A nanobody against a RidA family protein

The surface covered by this nanobody was one face of a helix on a RidA family protein, together with the loops around it. It offered a small hydrophobic patch bordered by polar and charged side chains.

Target sequence: MKALAPQSIAAPFGHYSHGIAAGPVVVTSGQLALCPDGSIPEGVEAQADFVFAALRAILAEDGLDFSDVLRFSSFVTRREDMKGYMAARDRACAGLAVKPASTLMIVSGFTRPEFLVEIEALALRRG

Starting nanobody: QVQLVESGGGLVQPGRSLRLSCAASGYDIKYELMAWYRQAPGKQRELVASILSERTIYYADSVKGRFTISRDNGKNTVYLQMNSLKPEDTAVYYCNVVGFKYWGQGTQVTVSS

Folding the sequences together gives this model.
Amino acid sequence: MKALAPQSIAAPFGHYSHGIAAGPVVVTSGQLALCPDGSIPEGVEAQADFVFAALRAILAEDGLDFSDVLRFSSFVTRREDMKGYMAARDRACAGLAVKPASTLMIVSGFTRPEFLVEIEALALRRG
Amino acid sequence: QVQLVESGGGLVQPGRSLRLSCAASGYDIKYELMAWYRQAPGKQRELVASILSERTIYYADSVKGRFTISRDNGKNTVYLQMNSLKPEDTAVYYCNVVGFKYWGQGTQVTVSS
Repeated sequence: MKALAPQSIAAPFGHYSHGIAAGPVVVTSGQLALCPDGSIPEGVEAQADFVFAALRAILAEDGLDFSDVLRFSSFVTRREDMKGYMAARDRACAGLAVKPASTLMIVSGFTRPEFLVEIEALALRRG
Repeated sequence: QVQLVESGGGLVQPGRSLRLSCAASGYDIKYELMAWYRQAPGKQRELVASILSERTIYYADSVKGRFTISRDNGKNTVYLQMNSLKPEDTAVYYCNVVGFKYWGQGTQVTVSS
């Protein structure tokens, strides 16, 4: 197995990897919108845009992009934030011939109250 | 067809300023985390600054306080204002969407007396 560790996003908080590649399968940890300097973007849409960028960086460590993603699993903390999340997701996927499968759930929260969204990806190296 | 074209580099003396531009075409960058990177000869490409919005900006420690990243979404363009340039800033500078695989030709910045 190979750990994926892009320089453009904050280091993991502990003993886990941002991404793991094993054979054709690549998975990411859930990503939160924590900038390398410790700041957090304001609002769910800005956070989701950041998180999608972090997911791109993780996948790129193994040569993949969003066309290789099978599923985004996404979690928001408030029902009213679903619309802002969906705007970011739709932009991130707009250029894809085949859109990934999608799960969106409302959860009670994440590790810090400022985080409004968390997203993970399951990808498959093809060919 | 996505194209990212860097410009504004040049040869300058230490202490001077340059402003780099990154014009994107074929892709609307206003929703993306945009970044400037640089690569000196024999070194790995390194992140210099990134911007998602005016409130979400990152700078590498080596450039903090001297460089300013900004964007003009109406022109689909990202800028890097580089003040108080040092010889250590000599590199080819590239812009990209964070995580994208493709790279432009970059723009050379040379700081020397």

Residues are numbered sequentially along each chain, without an antibody numbering scheme. All structures were computed, and every outcome reflects a predicted interface rather than a measured affinity.

At the start, the binder's Leu33 and Leu52 lay against target Phe50, with Leu33 also reaching Ala53. Binder Tyr31 met target Arg91 and binder Phe100 met target Arg56, while framework Leu47 touched target Ser8 and CDR2 Tyr58 touched target Pro36. Salt bridges joined binder Arg55 to target Glu42 and binder Lys101 to target Asp65.

The first step, p.Arg55His + p.Thr56Ser in CDR2, was flagged as a possible affinity gain and became the current lead. Arg55 gave up its salt bridge, and the histidine settled against target Cys35 and Asp37, hydrogen bonding to the latter. Thr56 had rested on target Pro41, whereas serine only grazed Pro36 and Phe50. The pose shifted, drawing binder Leu33 back from the helix and moving binder Tyr58 onto target Gln7 and Ser8. The shorter side chains may have permitted this reseating, but neither was tested alone.

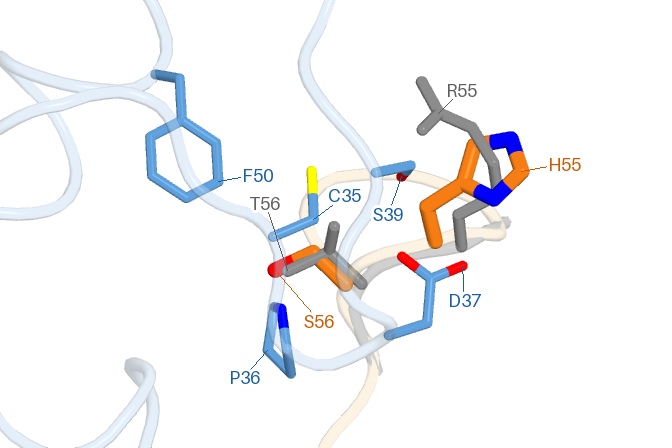
p.Arg55His + p.Thr56Ser near target Cys35, Pro36, Asp37 and Phe50, with the old binder laid onto the new pose, old side chains gray, new ones orange and target residues blue. Each close-up shows one of several predicted models, with close polar atoms joined by dashes; the text goes by what most predictions agree on, which may be fewer bonds.

Applied to that lead, p.Tyr27Asp + p.Ser56Arg yielded a far looser predicted binder. Tyr27 in CDR1 had only brushed target Arg56, and the variant could not be placed reliably. A long arginine may not have fitted where serine sat beside target Pro36 and Phe50.

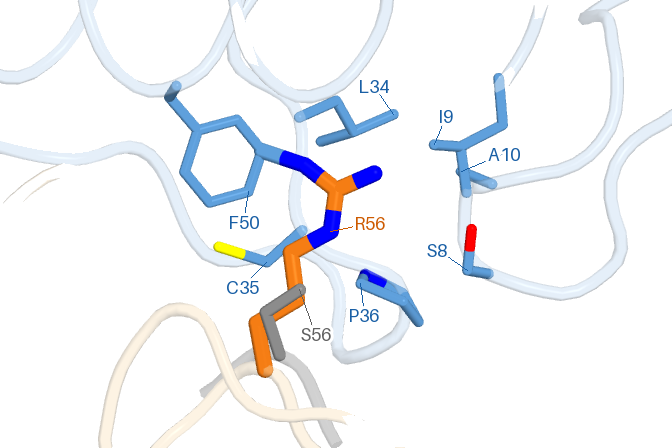
p.Ser56Arg near target Cys35, Pro36 and Phe50.

Given p.Tyr27Asp + p.Phe100Gln, the next variant was expected to fall far short of the current lead. Both rings, in CDR1 and CDR3, had been in light contact with target Arg56, and no dependable pose remained without them. Aromatic faces can stack against arginine, but such slight contacts hardly explained so large a loss.

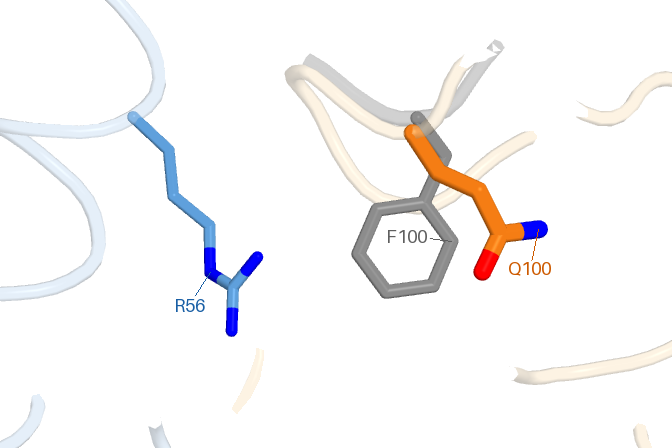
p.Phe100Gln beside target Arg56.

The p.Tyr58Arg + p.Lys101Leu variant was built from the same lead and was predicted to be much the weaker binder. Tyr58 had hydrogen bonded to target Gln7 and leaned on Gln7 and Ser8, while Lys101 in CDR3 had formed salt bridges with target Asp65 and Asp68. Its placement was uncertain, but leucine could not have paired with those carboxylates.

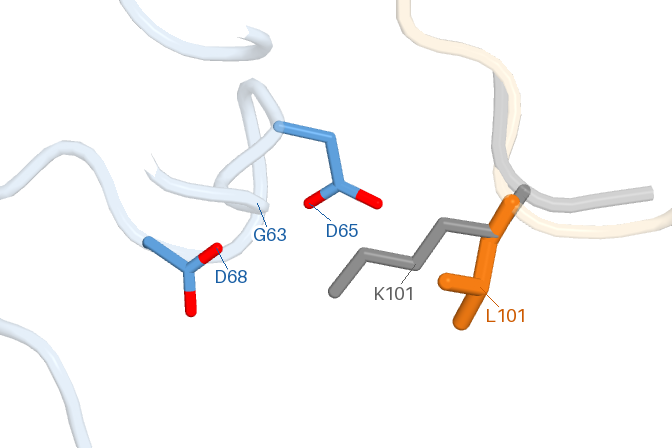
p.Lys101Leu near target Gly63, Asp65 and Asp68, with the variant laid onto the earlier pose.

Versus the current lead, p.Glu32Val + p.Ser56Ile was probably a far weaker binder. Valine removed the CDR1 charge that had paired with target Arg56, and isoleucine added branched bulk beside target Pro36. Either could account for the lack of a settled pose.

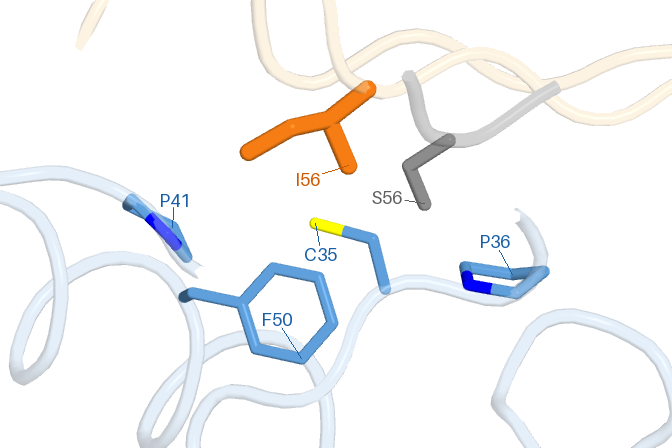
p.Ser56Ile near target Cys35, Pro36, Pro41 and Phe50.

Set against the current lead, p.Tyr31Glu + p.Leu33Thr in CDR1 was much weaker in the prediction. Tyr31 had lain against target Asp49 and Arg91, and Leu33 had skimmed target Ser8, Ala53 and Ala57. No trustworthy complex emerged. Glutamate might have attracted Arg91, but it could equally have repelled Asp49, and both substitutions removed nonpolar surface.

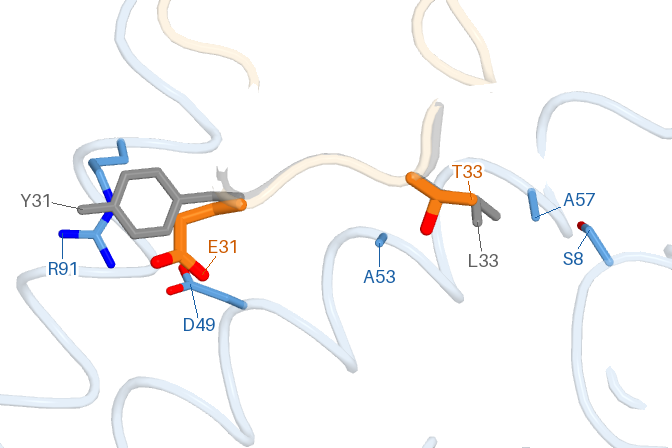
p.Tyr31Glu + p.Leu33Thr near target Ser8, Asp49, Ala53, Ala57 and Arg91, with the variant laid onto the earlier pose.

The step p.Tyr31Asn + p.Glu32Ala was flagged as a possible large affinity loss. It took away both the ring against target Asp49 and Arg91 and the salt bridge to target Arg56. The model found no convincing arrangement, perhaps because CDR1 had little left to hold with.

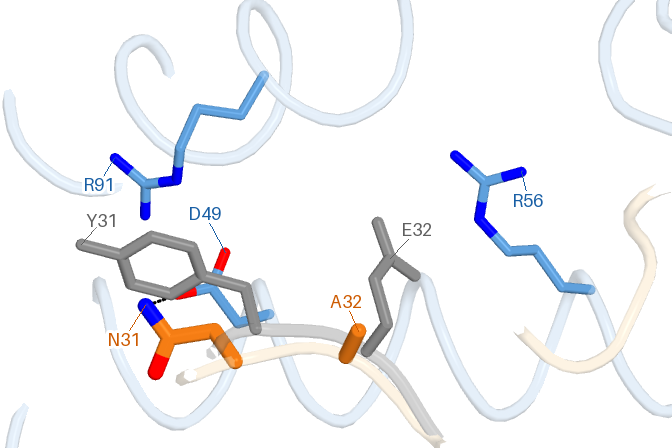
p.Tyr31Asn + p.Glu32Ala near target Asp49, Arg56 and Arg91.

In CDR2, p.Ser50Tyr + p.Ser56Asp yielded a much looser binder in the model. The serines had made only glancing contacts, Ser50 with target Ser8 and Ser56 with target Pro36 and Phe50. The pose was unresolved, possibly because tyrosine crowded the first site or aspartate put a charge into nonpolar surroundings at the second.

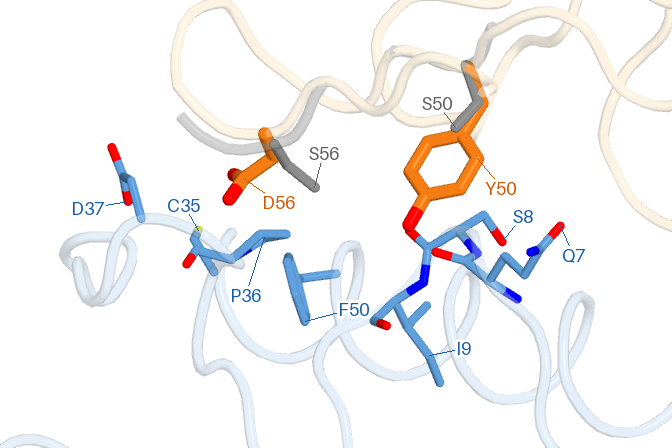
p.Ser50Tyr + p.Ser56Asp near target Ser8, Pro36, Asp37 and Phe50, with the variant laid onto the earlier pose.

With p.Ser56Leu + p.Val97Gly, binding was expected to fall well below that of the current lead. Val97 had only just reached target Arg56, and the variant had no reliable placement. Leucine might have suited target Pro36 and Phe50 chemically yet been too large, or glycine might have loosened the base of CDR3.

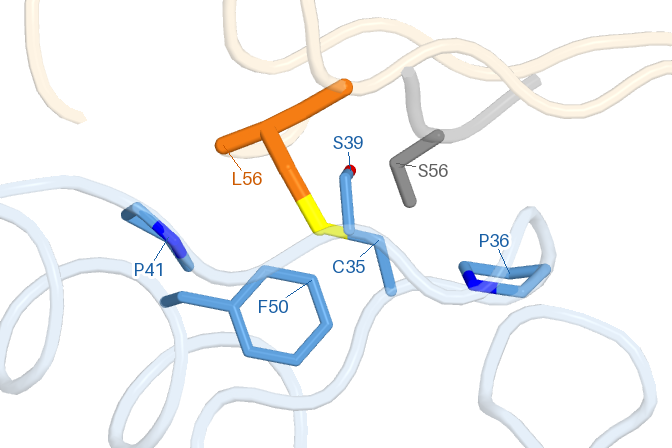
p.Ser56Leu near target Cys35, Pro36, Pro41 and Phe50.

Built from the same lead, p.Tyr31Asn + p.Ser56Ile was predicted to be far weaker. It shortened the side chain against target Asp49 and Arg91 and enlarged the one beside target Pro36, leaving the docking in doubt. Both substitutions had appeared in other pairs, but neither alone, so their effects could not be separated.

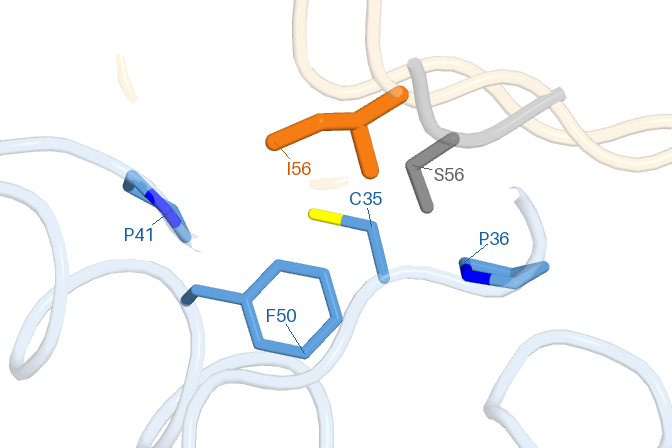
p.Ser56Ile beside target Cys35, Pro36, Pro41 and Phe50.

Compared with the current lead, p.His55Ser + p.Ser56Val was probably much the weaker binder. His55 had touched target Cys35 and Asp37 and hydrogen bonded to Asp37. No clear pose replaced the old one; serine was perhaps too short to do the same job, while valine added a branch next door.

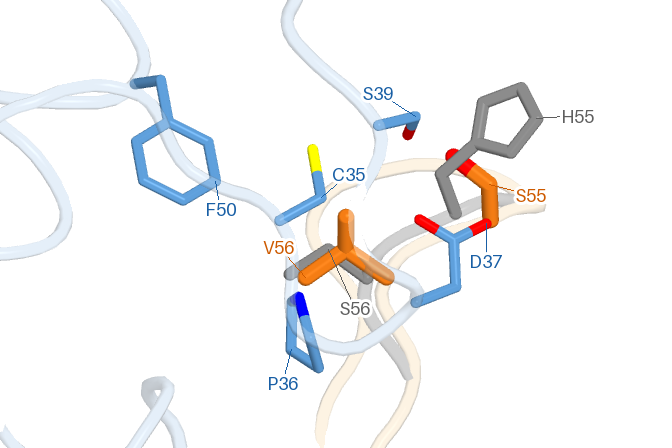
p.His55Ser + p.Ser56Val near target Cys35, Pro36, Asp37 and Phe50, with the variant laid onto the earlier pose.

The p.Leu52Tyr + p.Gly99Lys variant, set against the current lead, was a weaker predicted binder. It adopted a different pose. In CDR2, Leu52 had contacted target Phe50, whereas tyrosine met Ser8, Ile9, Phe50 and Ala53 and hydrogen bonded to the Ser8 backbone. In CDR3, Gly99 had sat lightly by target Arg56, Ala60, Leu64 and Asp65. Lysine ended up far from there, against target Pro41, with a salt bridge to Asp37 and a hydrogen bond to Ser39. That relocation suggested there was no room for lysine at the original site.

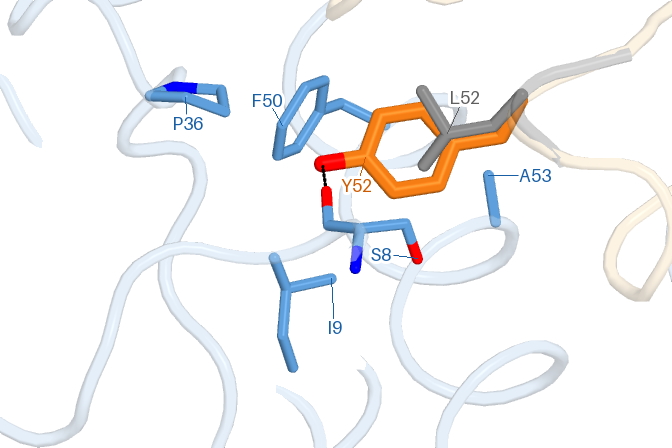
p.Leu52Tyr near target Ser8, Ile9, Phe50 and Ala53, with the old binder laid onto the new pose.

Next, p.Ser56Ile + p.Tyr58Leu was flagged as a possible steep loss of affinity. Leucine lacked the hydroxyl with which Tyr58 could bond to target Gln7, and isoleucine again added bulk near target Pro36. The model could not seat this variant with any assurance.

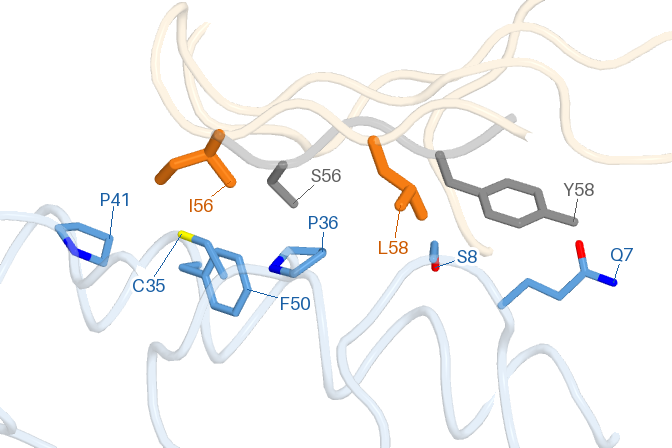
p.Ser56Ile + p.Tyr58Leu near target Gln7, Ser8, Pro36 and Phe50.

Applying p.Ser50Leu + p.Ser56Val yielded a far looser predicted binder. Hydrophobic side chains replaced the serines that had grazed target Ser8, Pro36 and Phe50, and no credible pose resulted. Every enlargement of either serine had fared badly, hinting at limited room, although each had come with a second substitution.

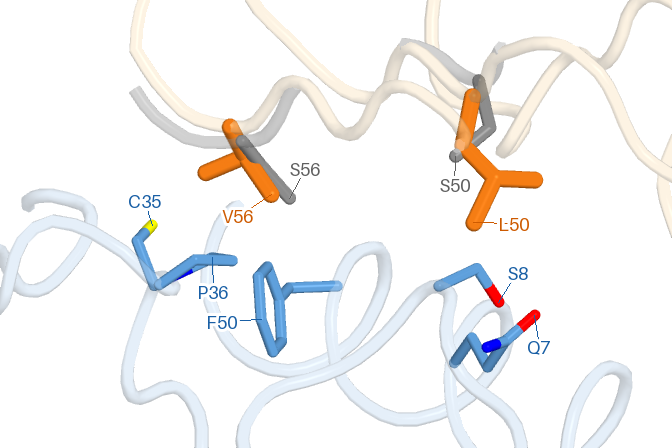
p.Ser50Leu + p.Ser56Val near target Gln7, Ser8, Pro36 and Phe50, with the variant laid onto the earlier pose.

Given p.His55Ser + p.Val98Phe, the variant was expected to trail the current lead by a wide margin. Val98 in CDR3 had fitted against target Ala57, where a phenyl ring may have been too big, and the histidine that bonded to target Asp37 was gone. The binding mode was left undetermined.

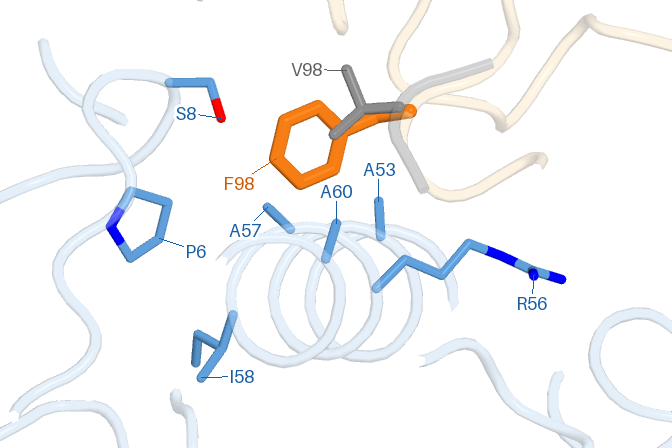
p.Val98Phe near target Ala53, Arg56, Ala57 and Ala60, with the variant laid onto the earlier pose.

The p.Leu33Met + p.Lys101Arg variant was predicted to be much the stronger binder and became the current lead. Where Leu33 had skimmed target Ser8, Ala53 and Ala57, flexible methionine made firm contact with Ser8. Arginine kept the salt bridges to target Asp65 and Asp68 and added a hydrogen bond to the Gly63 backbone, which lysine had made only in the starting pose. Its broad guanidinium group plausibly served all these acceptors at once, though the gain belonged to the pair.

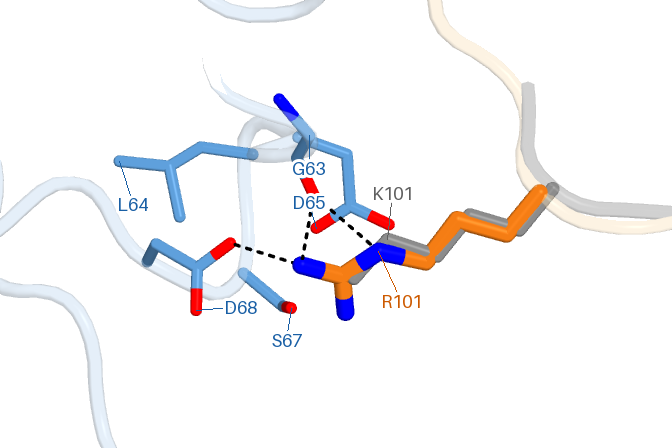
p.Lys101Arg near target Gly63, Asp65 and Asp68.

Versus this new lead, p.Tyr58Asn was probably the weaker binder. Asparagine still touched target Ser8 and hydrogen bonded to Gln7, now through that residue's backbone, but it lost the ring's close contact with Gln7. As a lone substitution, it suggested that a hydrogen bond could not stand in for the tyrosine's surface.

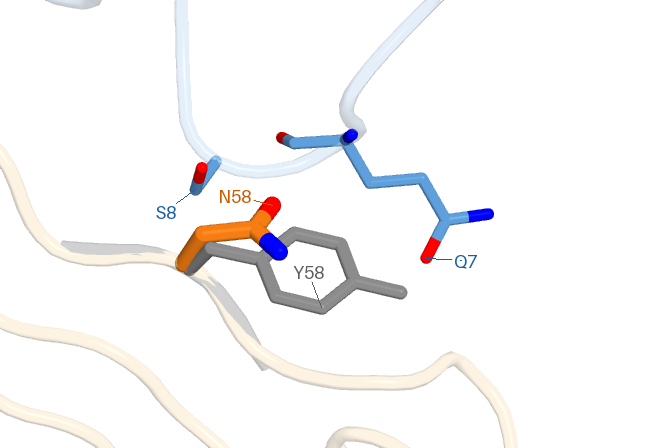
p.Tyr58Asn beside target Gln7 and Ser8.

Set against the same lead, p.Leu52Tyr was a stronger predicted binder and was carried forward. Tyrosine kept leucine's contacts with target Phe50 and Ala53 and added a hydrogen bond to the Phe50 backbone. Binder His55 also gained a backbone-to-backbone hydrogen bond with target Asp37. The ring apparently suited the hydrophobic patch while supplying a polar tip. Its earlier poor showing may therefore have come from Lys99, although the lead had also changed in between.

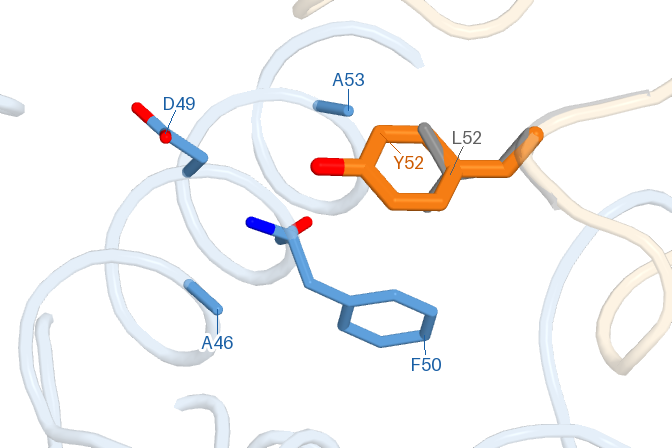
p.Leu52Tyr near target Ala46, Asp49, Phe50 and Ala53.

The best design overall carried p.Leu33Met + p.Leu52Tyr + p.Arg55His + p.Thr56Ser + p.Lys101Arg. It was predicted to bind far better than the starting nanobody, with a confidently modelled interface.

Final nanobody: QVQLVESGGGLVQPGRSLRLSCAASGYDIKYEMMAWYRQAPGKQRELVASIYSEHSIYYADSVKGRFTISRDNGKNTVYLQMNSLKPEDTAVYYCNVVGFRYWGQGTQVTVSS

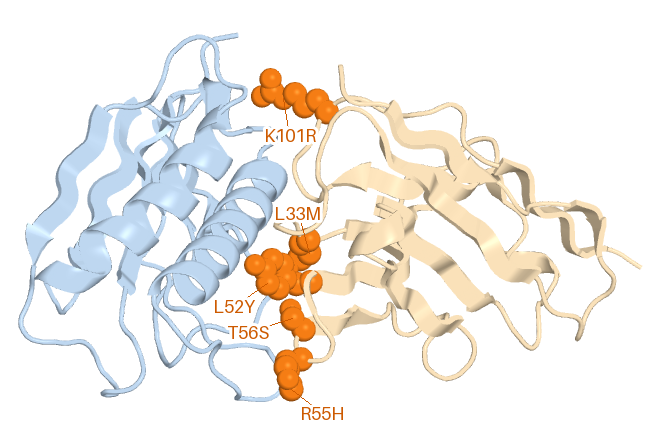
The whole final complex, with the target pale blue, the binder pale orange and side chains that differ from the start as orange spheres.

For this target, the predictions favored tyrosines at binder positions 52 and 58, the first against the Phe50 and Ala53 patch and the second along Gln7 and Ser8. Only these preferences were tested by single substitutions. The paired steps supported arginine at 101 for target Gly63, Asp65 and Asp68, histidine at 55 for target Cys35 and Asp37, and methionine at 33 for target Ser8. They were also consistent with keeping binder Tyr31 against target Asp49 and Arg91, a compact Val98 against target Ala57, and Glu32 and Phe100 around target Arg56. The predictions argued, with the same caution, against bulk or charge at binder positions 50, 56 and 99, and against stripping out the aromatic rings and salt bridges at the rim of the site.